The starting design is a 70-residue helical minibinder directed at Killer protein, and modelling gives it no reliable position on that target. All structures and effects here are computational: each verdict comes from a predicted complex, with no laboratory measurement behind it.

Target sequence: METREKELNDYLYGGPYPKGYPTGLEKILKRKLQILEAAYDLQDLKAPPGNHLEPLKGNLLGYWSIRVNKQYRLIFKWNNNTKEAYDVYFDDYHR

Starting binder sequence: QKLTKDERIDSLIINYINNQEDPEMKLFLRFIYKKYGMKKYKKLFVRYSSEQFYEIYKDEFKEWLKEKNQ

Here is the predicted structure of the unmutated complex.
Amino acid sequence: METREKELNDYLYGGPYPKGYPTGLEKILKRKLQILEAAYDLQDLKAPPGNHLEPLKGNLLGYWSIRVNKQYRLIFKWNNNTKEAYDVYFDDYHR
Amino acid sequence: QKLTKDERIDSLIINYINNQEDPEMKLFLRFIYKKYGMKKYKKLFVRYSSEQFYEIYKDEFKEWLKEKNQ
Repeated sequence: METREKELNDYLYGGPYPKGYPTGLEKILKRKLQILEAAYDLQDLKAPPGNHLEPLKGNLLGYWSIRVNKQYRLIFKWNNNTKEAYDVYFDDYHR
Repeated sequence: QKLTKDERIDSLIINYINNQEDPEMKLFLRFIYKKYGMKKYKKLFVRYSSEQFYEIYKDEFKEWLKEKNQ
């Protein structure tokens, strides 16, 4: 996958937890990144149900999200030719 | 040369298995990888937690362990 910020992709592959990210999300964020990287079909992200895979609207038309927890999500676009998420970023759901 | 998506995911999954703290879970995930291959494992890896994965395949794993110990 291609991330908006390098630190997020580095974390997936053994880099440090990104600076300024909330404490306590280390394990769940890495697992969600692993799921997102390993998916070959966008619909694979519907399971587990806790992902709450949804298309976004308005200013984020063409984007998708999966939840990290109650407050945070990963937002991304999907490339059907390469079978990869791209423009992936960590987002505070309350912004 | 840059790795393909399949090669990156292969590496990701091997590291995931090798970093399991529970020795039984590590052995279980290696059993699944050996039996079904990386292609099937990748689909299951996305869909299921390790615990759910174990519940689906635990009977096959236990049978394999019995055969191995003979």

Every edit is made to the binder, on the best sequence so far, called the parent sequence.

## Trial 1: R8K

R8K exchanges one positive side chain for another in helix 1, where the arginine has no dependable contacts to describe. The variant, modelled in complex with the target, is seemingly a weaker binder. Its placement is also uncertain, so contacts cannot explain the drop.

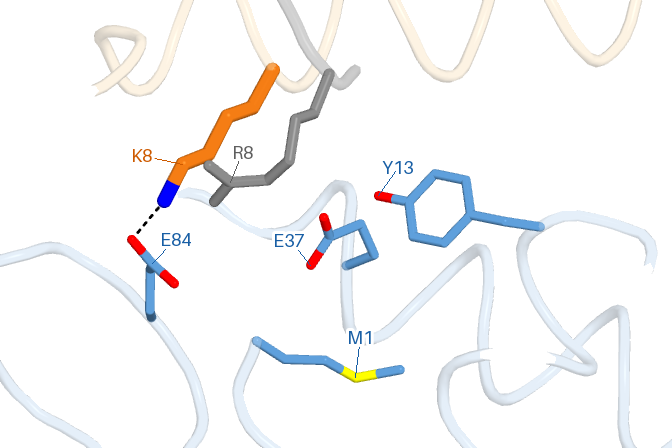
R8K with target M1, Y13, E37 and E84, showing the old side chain in gray, the new one in orange and target residues in blue. Dashes in these pictures mark polar contacts in a single prediction; the description keeps to bonds found in a majority of the models.

## Trial 2: L12F

L12F puts an aromatic ring in place of a helix 1 leucine whose partners are undefined. So, the L12F variant versus the parent sequence: the variant is predicted to bind more weakly. The larger side chain leaves the binder unsettled, and no structural cause is apparent.

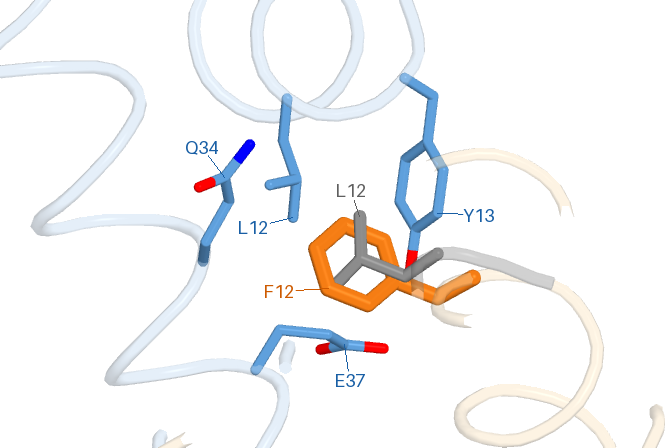
The binder's L12F edit with target L12, Y13, Q34 and E37.

## Trial 3: K5M

K5M removes a charge from helix 1 but keeps a long, flexible side chain. No contacts can be assigned to the lysine. Computed scoring of K5M against the target places it below the parent sequence. Neither complex is trustworthy enough to show why.

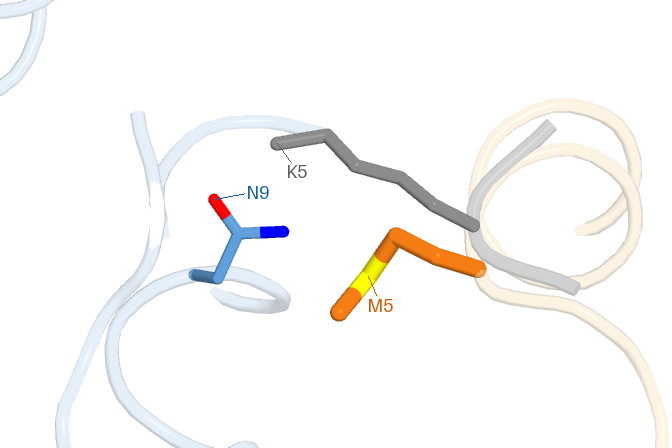
K5M and target N9, with the old binder overlaid on the new pose.

## Trial 4: K5H

K5H replaces the same lysine with a shorter, mostly neutral histidine. Modelled with the target, this variant appears to be a weaker binder. It still lacks a clear binding mode, though the two losses at this position hint that lysine's charge is useful.

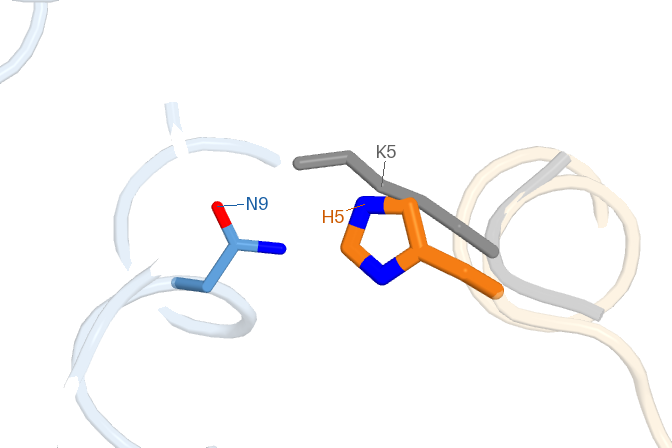
K5H and target N9, with the old binder overlaid on the new pose.

## Trial 5: I9V

I9V trims one carbon from a helix 1 isoleucine that has no established partners. Set against the parent sequence, the variant is predicted to bind far more tightly. The binder now takes a definite position, with V9 resting against target A38 and Y40. The likely reason is a close fit that admits valine but is crowded by isoleucine. I9V is carried forward.

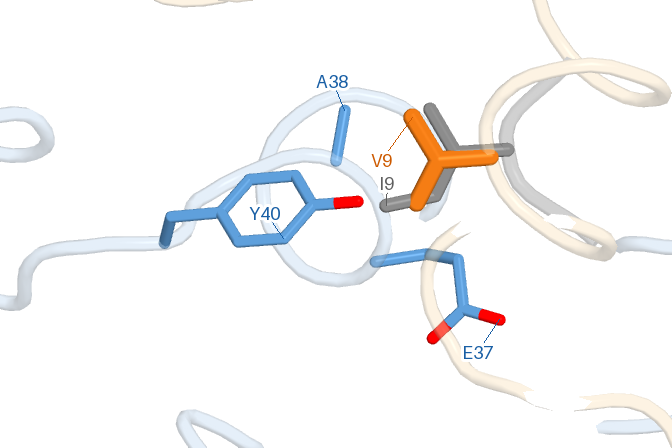
I9V with target E37, A38 and Y40.

## Trial 6: V9A

V9A further shrinks the side chain lying against target A38 and Y40. The prediction places it far below the parent sequence. A9 only grazes target E37 and A38. Target Y40 also loses its hydrogen bonds from binder D6 and K42, along with its packing against K42. Valine's branches probably fill space that steadies this whole cluster.

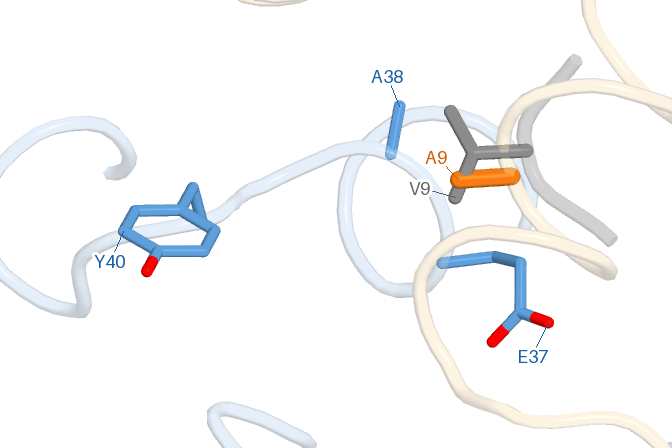
V9A with target E37, A38 and Y40.

## Trial 7: L12H

L12H puts a polar ring where the binder's leucine nestles against target L12, Q34 and E37. In the model, the variant seems a much weaker binder. It no longer docks reliably, which suggests that histidine is a poor substitute against the target's leucine and the carbon stems of the two polar residues.

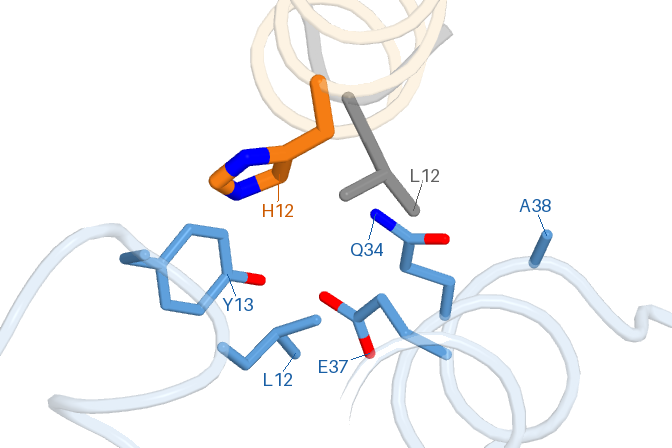
The binder's L12H edit, superposed on the earlier design's pose, with target L12, Y13, Q34, E37 and A38.

## Trial 8: F45Y

F45Y adds a hydroxyl in helix 3. The phenylalanine lies against target Q34 and A38 and has a backbone hydrogen bond to target R31. So, F45Y versus the parent sequence: the variant is expected to bind more weakly.

Y45 keeps those contacts, adds hydrogen bonds to target R31 and Q34, and packs against R31. These gains do not explain the result, although stripping water from the hydroxyl may cost more than the new bonds return.

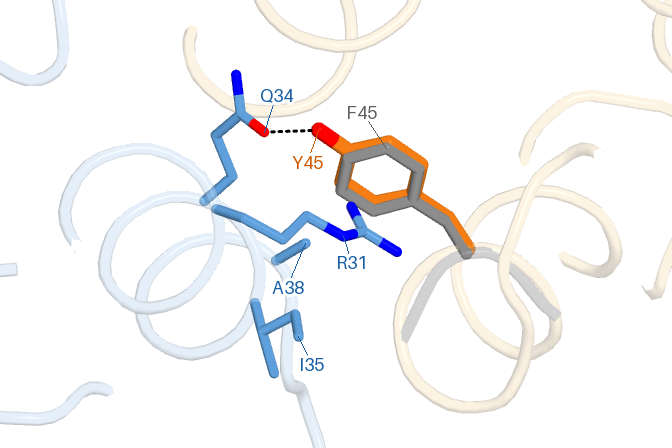
F45Y with target R31, Q34, I35 and A38.

## Trial 9: V46Y

V46Y enlarges a helix 3 residue seated against target A38, A39 and D44. Computed scoring puts it far beneath the parent sequence. Y46 retains only the D44 contact. Binder F45 gains packing against target R31, but binder K42 loses its hydrogen bond to target Y40. The ring is probably too large to sit by the two alanines as valine does.

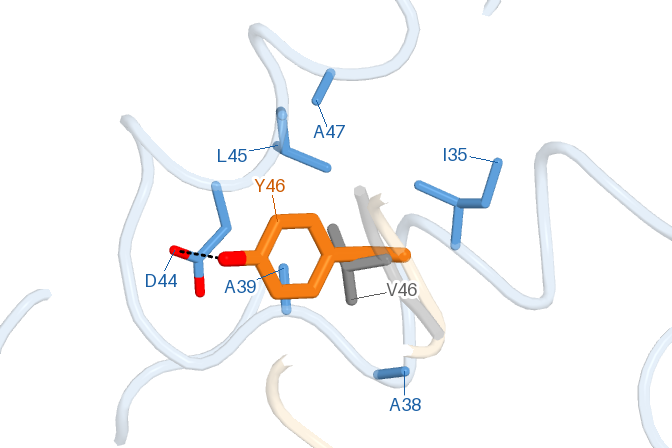
V46Y with target I35, A38, A39, D44, L45 and A47.

## Trial 10: S49W

S49W places tryptophan in a binder loop where serine just brushes target R31. The variant, modelled in complex with the target, is seemingly a weaker binder. W49 does lie against R31, so the contacts leave the loss unexplained. Covering more of the target does not by itself improve a design.

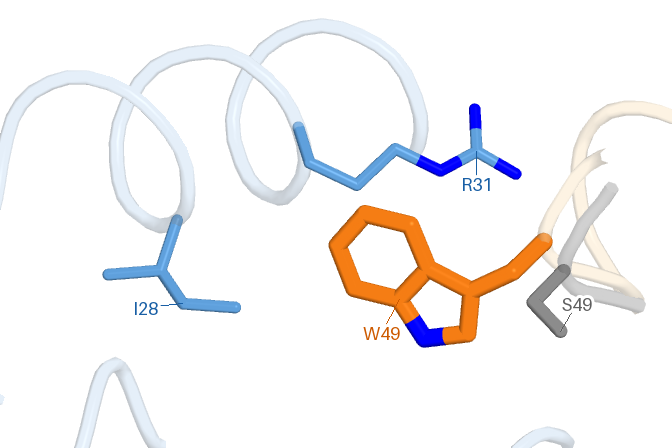
S49W with target I28 and R31.

## Trial 11: F45D

F45D substitutes a short acid for the phenylalanine that covers target Q34 and A38 and has a backbone hydrogen bond to target R31. Compared with the parent sequence, the variant is predicted to bind far more weakly. Its position on the target becomes uncertain, presumably because aspartate removes a broad nonpolar surface and brings a charge that is costly to bury.

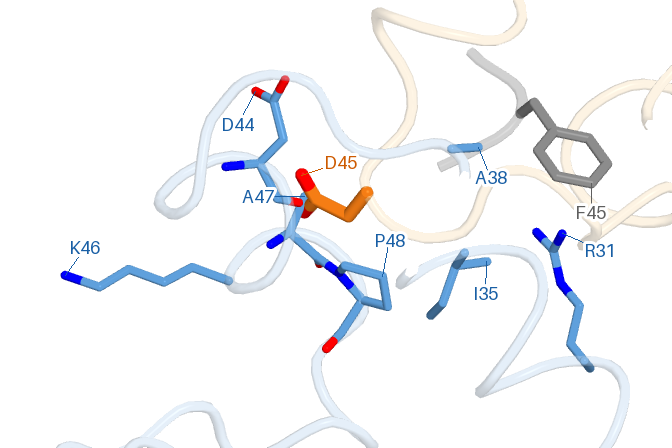
F45D, superposed on the earlier design's pose, with target R31, I35, A38, D44, K46, A47 and P48.

## Trial 12: F53L

F53L changes a helix 4 phenylalanine that has no consistent contact with the target. The prediction places it above the parent sequence. L53 has no regular target partner either, so the benefit may be indirect, perhaps through the way the binder's helices fit together. F53L joins I9V in the parent sequence.

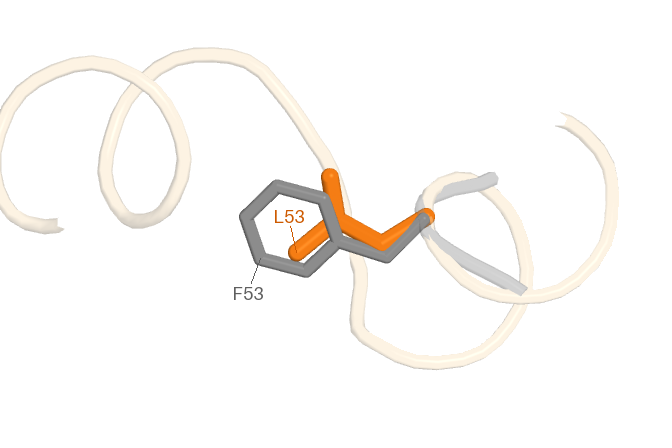
F53L, with no target residue near enough to draw.

## Trial 13: Y16S

Y16S replaces a helix 1 tyrosine that leans on target Q34 with a small polar residue. Modelled with the target, the variant is seemingly a stronger binder. S16 makes no lasting target contact, so no new interaction accounts for the gain. Removing the ring may let nearby side chains settle more comfortably. Y16S is kept alongside I9V and F53L.

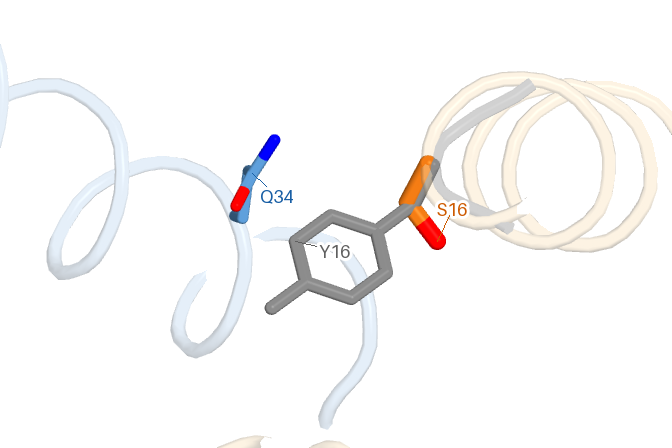
Y16S with target Q34.

## Trial 14: D6F

D6F swaps phenylalanine for the helix 1 aspartate that hydrogen bonds to target Y40. So, D6F versus the parent sequence: the variant is expected to bind far more weakly. No dependable docking remains. Phenylalanine cannot take over the hydrogen bond, and its bulk may also crowd the target's tyrosine.

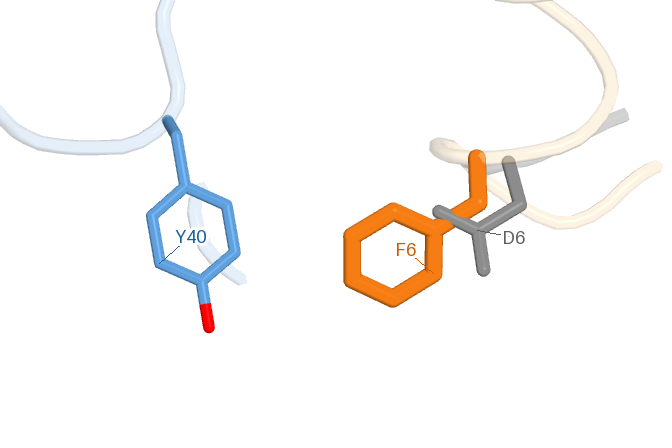
D6F with target Y40.

## Trial 15: V9W

V9W puts the largest side chain where valine now touches target E37, A38 and Y40. Computed scoring places it far below the parent sequence. The binder loses its defined position, probably because the rings cannot fit. Together with the isoleucine and alanine results, this points to a narrow size window around valine.

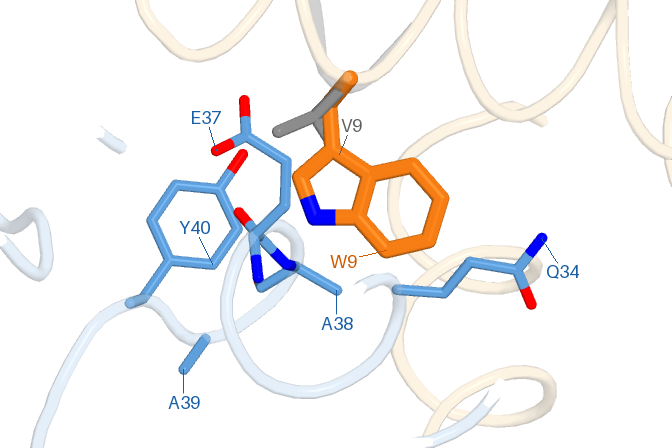
V9W with target Q34, E37, A38, A39 and Y40.

## Trial 16: F45Q

F45Q brings a neutral amide to the position that packs against target Q34 and A38 and has the backbone bond to target R31. The modelled variant appears to be a much weaker binder.

The binder shifts, leaving Q45 without a stable target contact. Binder V9 parts from target E37, binder L12 parts from target Q34, and binder K42 loses its hydrogen bond to target Y40. Tyrosine, aspartate and glutamine all add polarity and all fall short, tyrosine least, so a wholly nonpolar ring seems to suit this site.

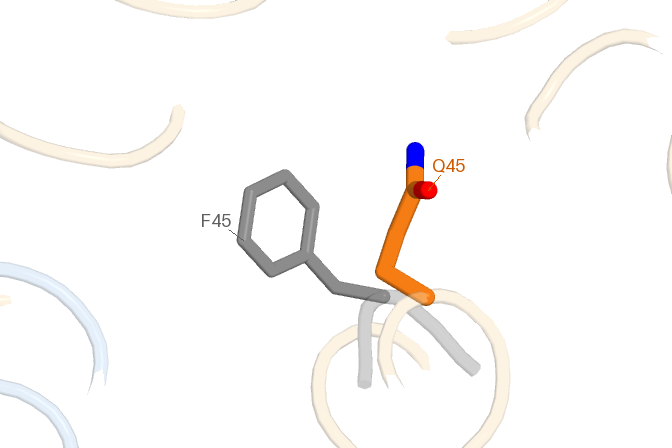
F45Q, with the old binder overlaid on the new pose and no target residue near enough to draw.

## Trial 17: K43N

K43N shortens and neutralizes a helix 3 lysine that forms a salt bridge with target D44. Against the parent sequence, the variant is predicted to bind more weakly. N43 scarcely reaches D44, and the lost charge pairing is the likely cost.

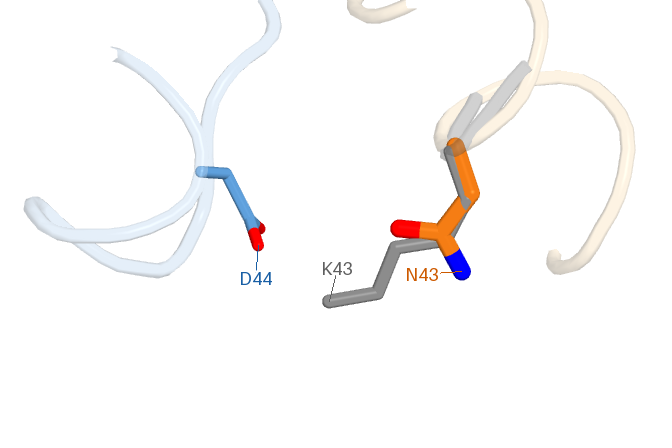
K43N with target D44.

## Trial 18: R47P

R47P introduces proline at the end of helix 3, where arginine rests against target A47. The prediction puts it far below the parent sequence. The variant cannot be placed with confidence. Proline lacks a backbone NH and may distort the helix next to binder F45 and V46, though this cannot be separated from the loss of the arginine's own contact.

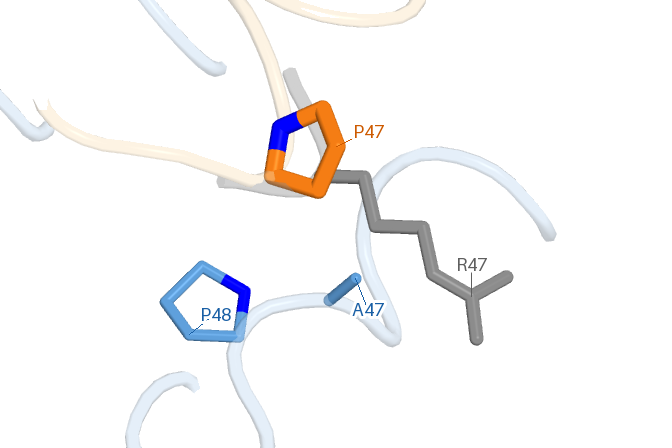
R47P with target A47 and P48.

## The resulting design and what the target wants

The best design of the series carries I9V, Y16S and F53L. It ranks far above the start, and its interface is predicted with confidence.

Final binder sequence: QKLTKDERVDSLIINSINNQEDPEMKLFLRFIYKKYGMKKYKKLFVRYSSEQLYEIYKDEFKEWLKEKNQ

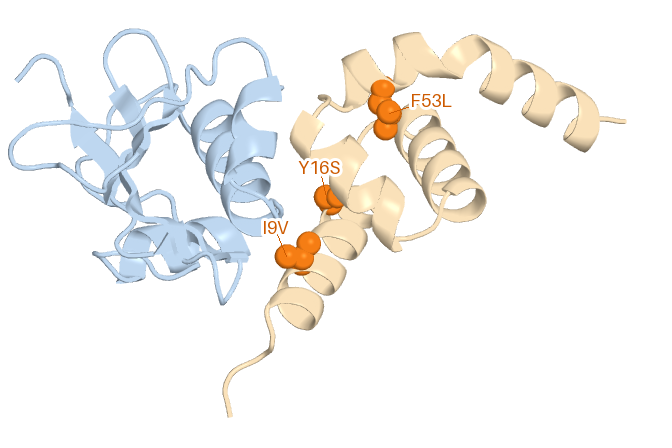
The whole final complex, with the target in pale blue, the binder in pale orange and the side chains changed by I9V, Y16S and F53L as orange spheres.

The predictions favor a closely fitted nonpolar core, presented by binder helices 1 and 3 around target A38. Of the residues tried, valine suits binder position 9 best, with both smaller and larger side chains faring much worse. The rest of the binder's core favors leucine at 12, a nonpolar phenylalanine ring at 45 and a compact valine at 46.

Polar contacts surround this core in the model. Binder D6 and K42 hydrogen bond to target Y40, and binder K43 pairs with target D44. The trials support keeping a hydrogen bond acceptor at 6 and a long positive side chain at 43. Binder R8 forms salt bridges with target E37 and E84, while binder K5 bonds to the backbone of target A39 and K83 and lies along target Y40, K83 and E84. Both outrank their replacements, though only the unsettled starting design tests them. The salt bridge from binder K2 to target E2 and the backbone hydrogen bond between binder Y48 and target R31 are untested.

Outside the core, the predictions prefer the smaller serine at binder position 16 and leucine at 53. They disfavor extra bulk at 9, 46 and 49, polar side chains at 12 and 45, and proline at the end of helix 3.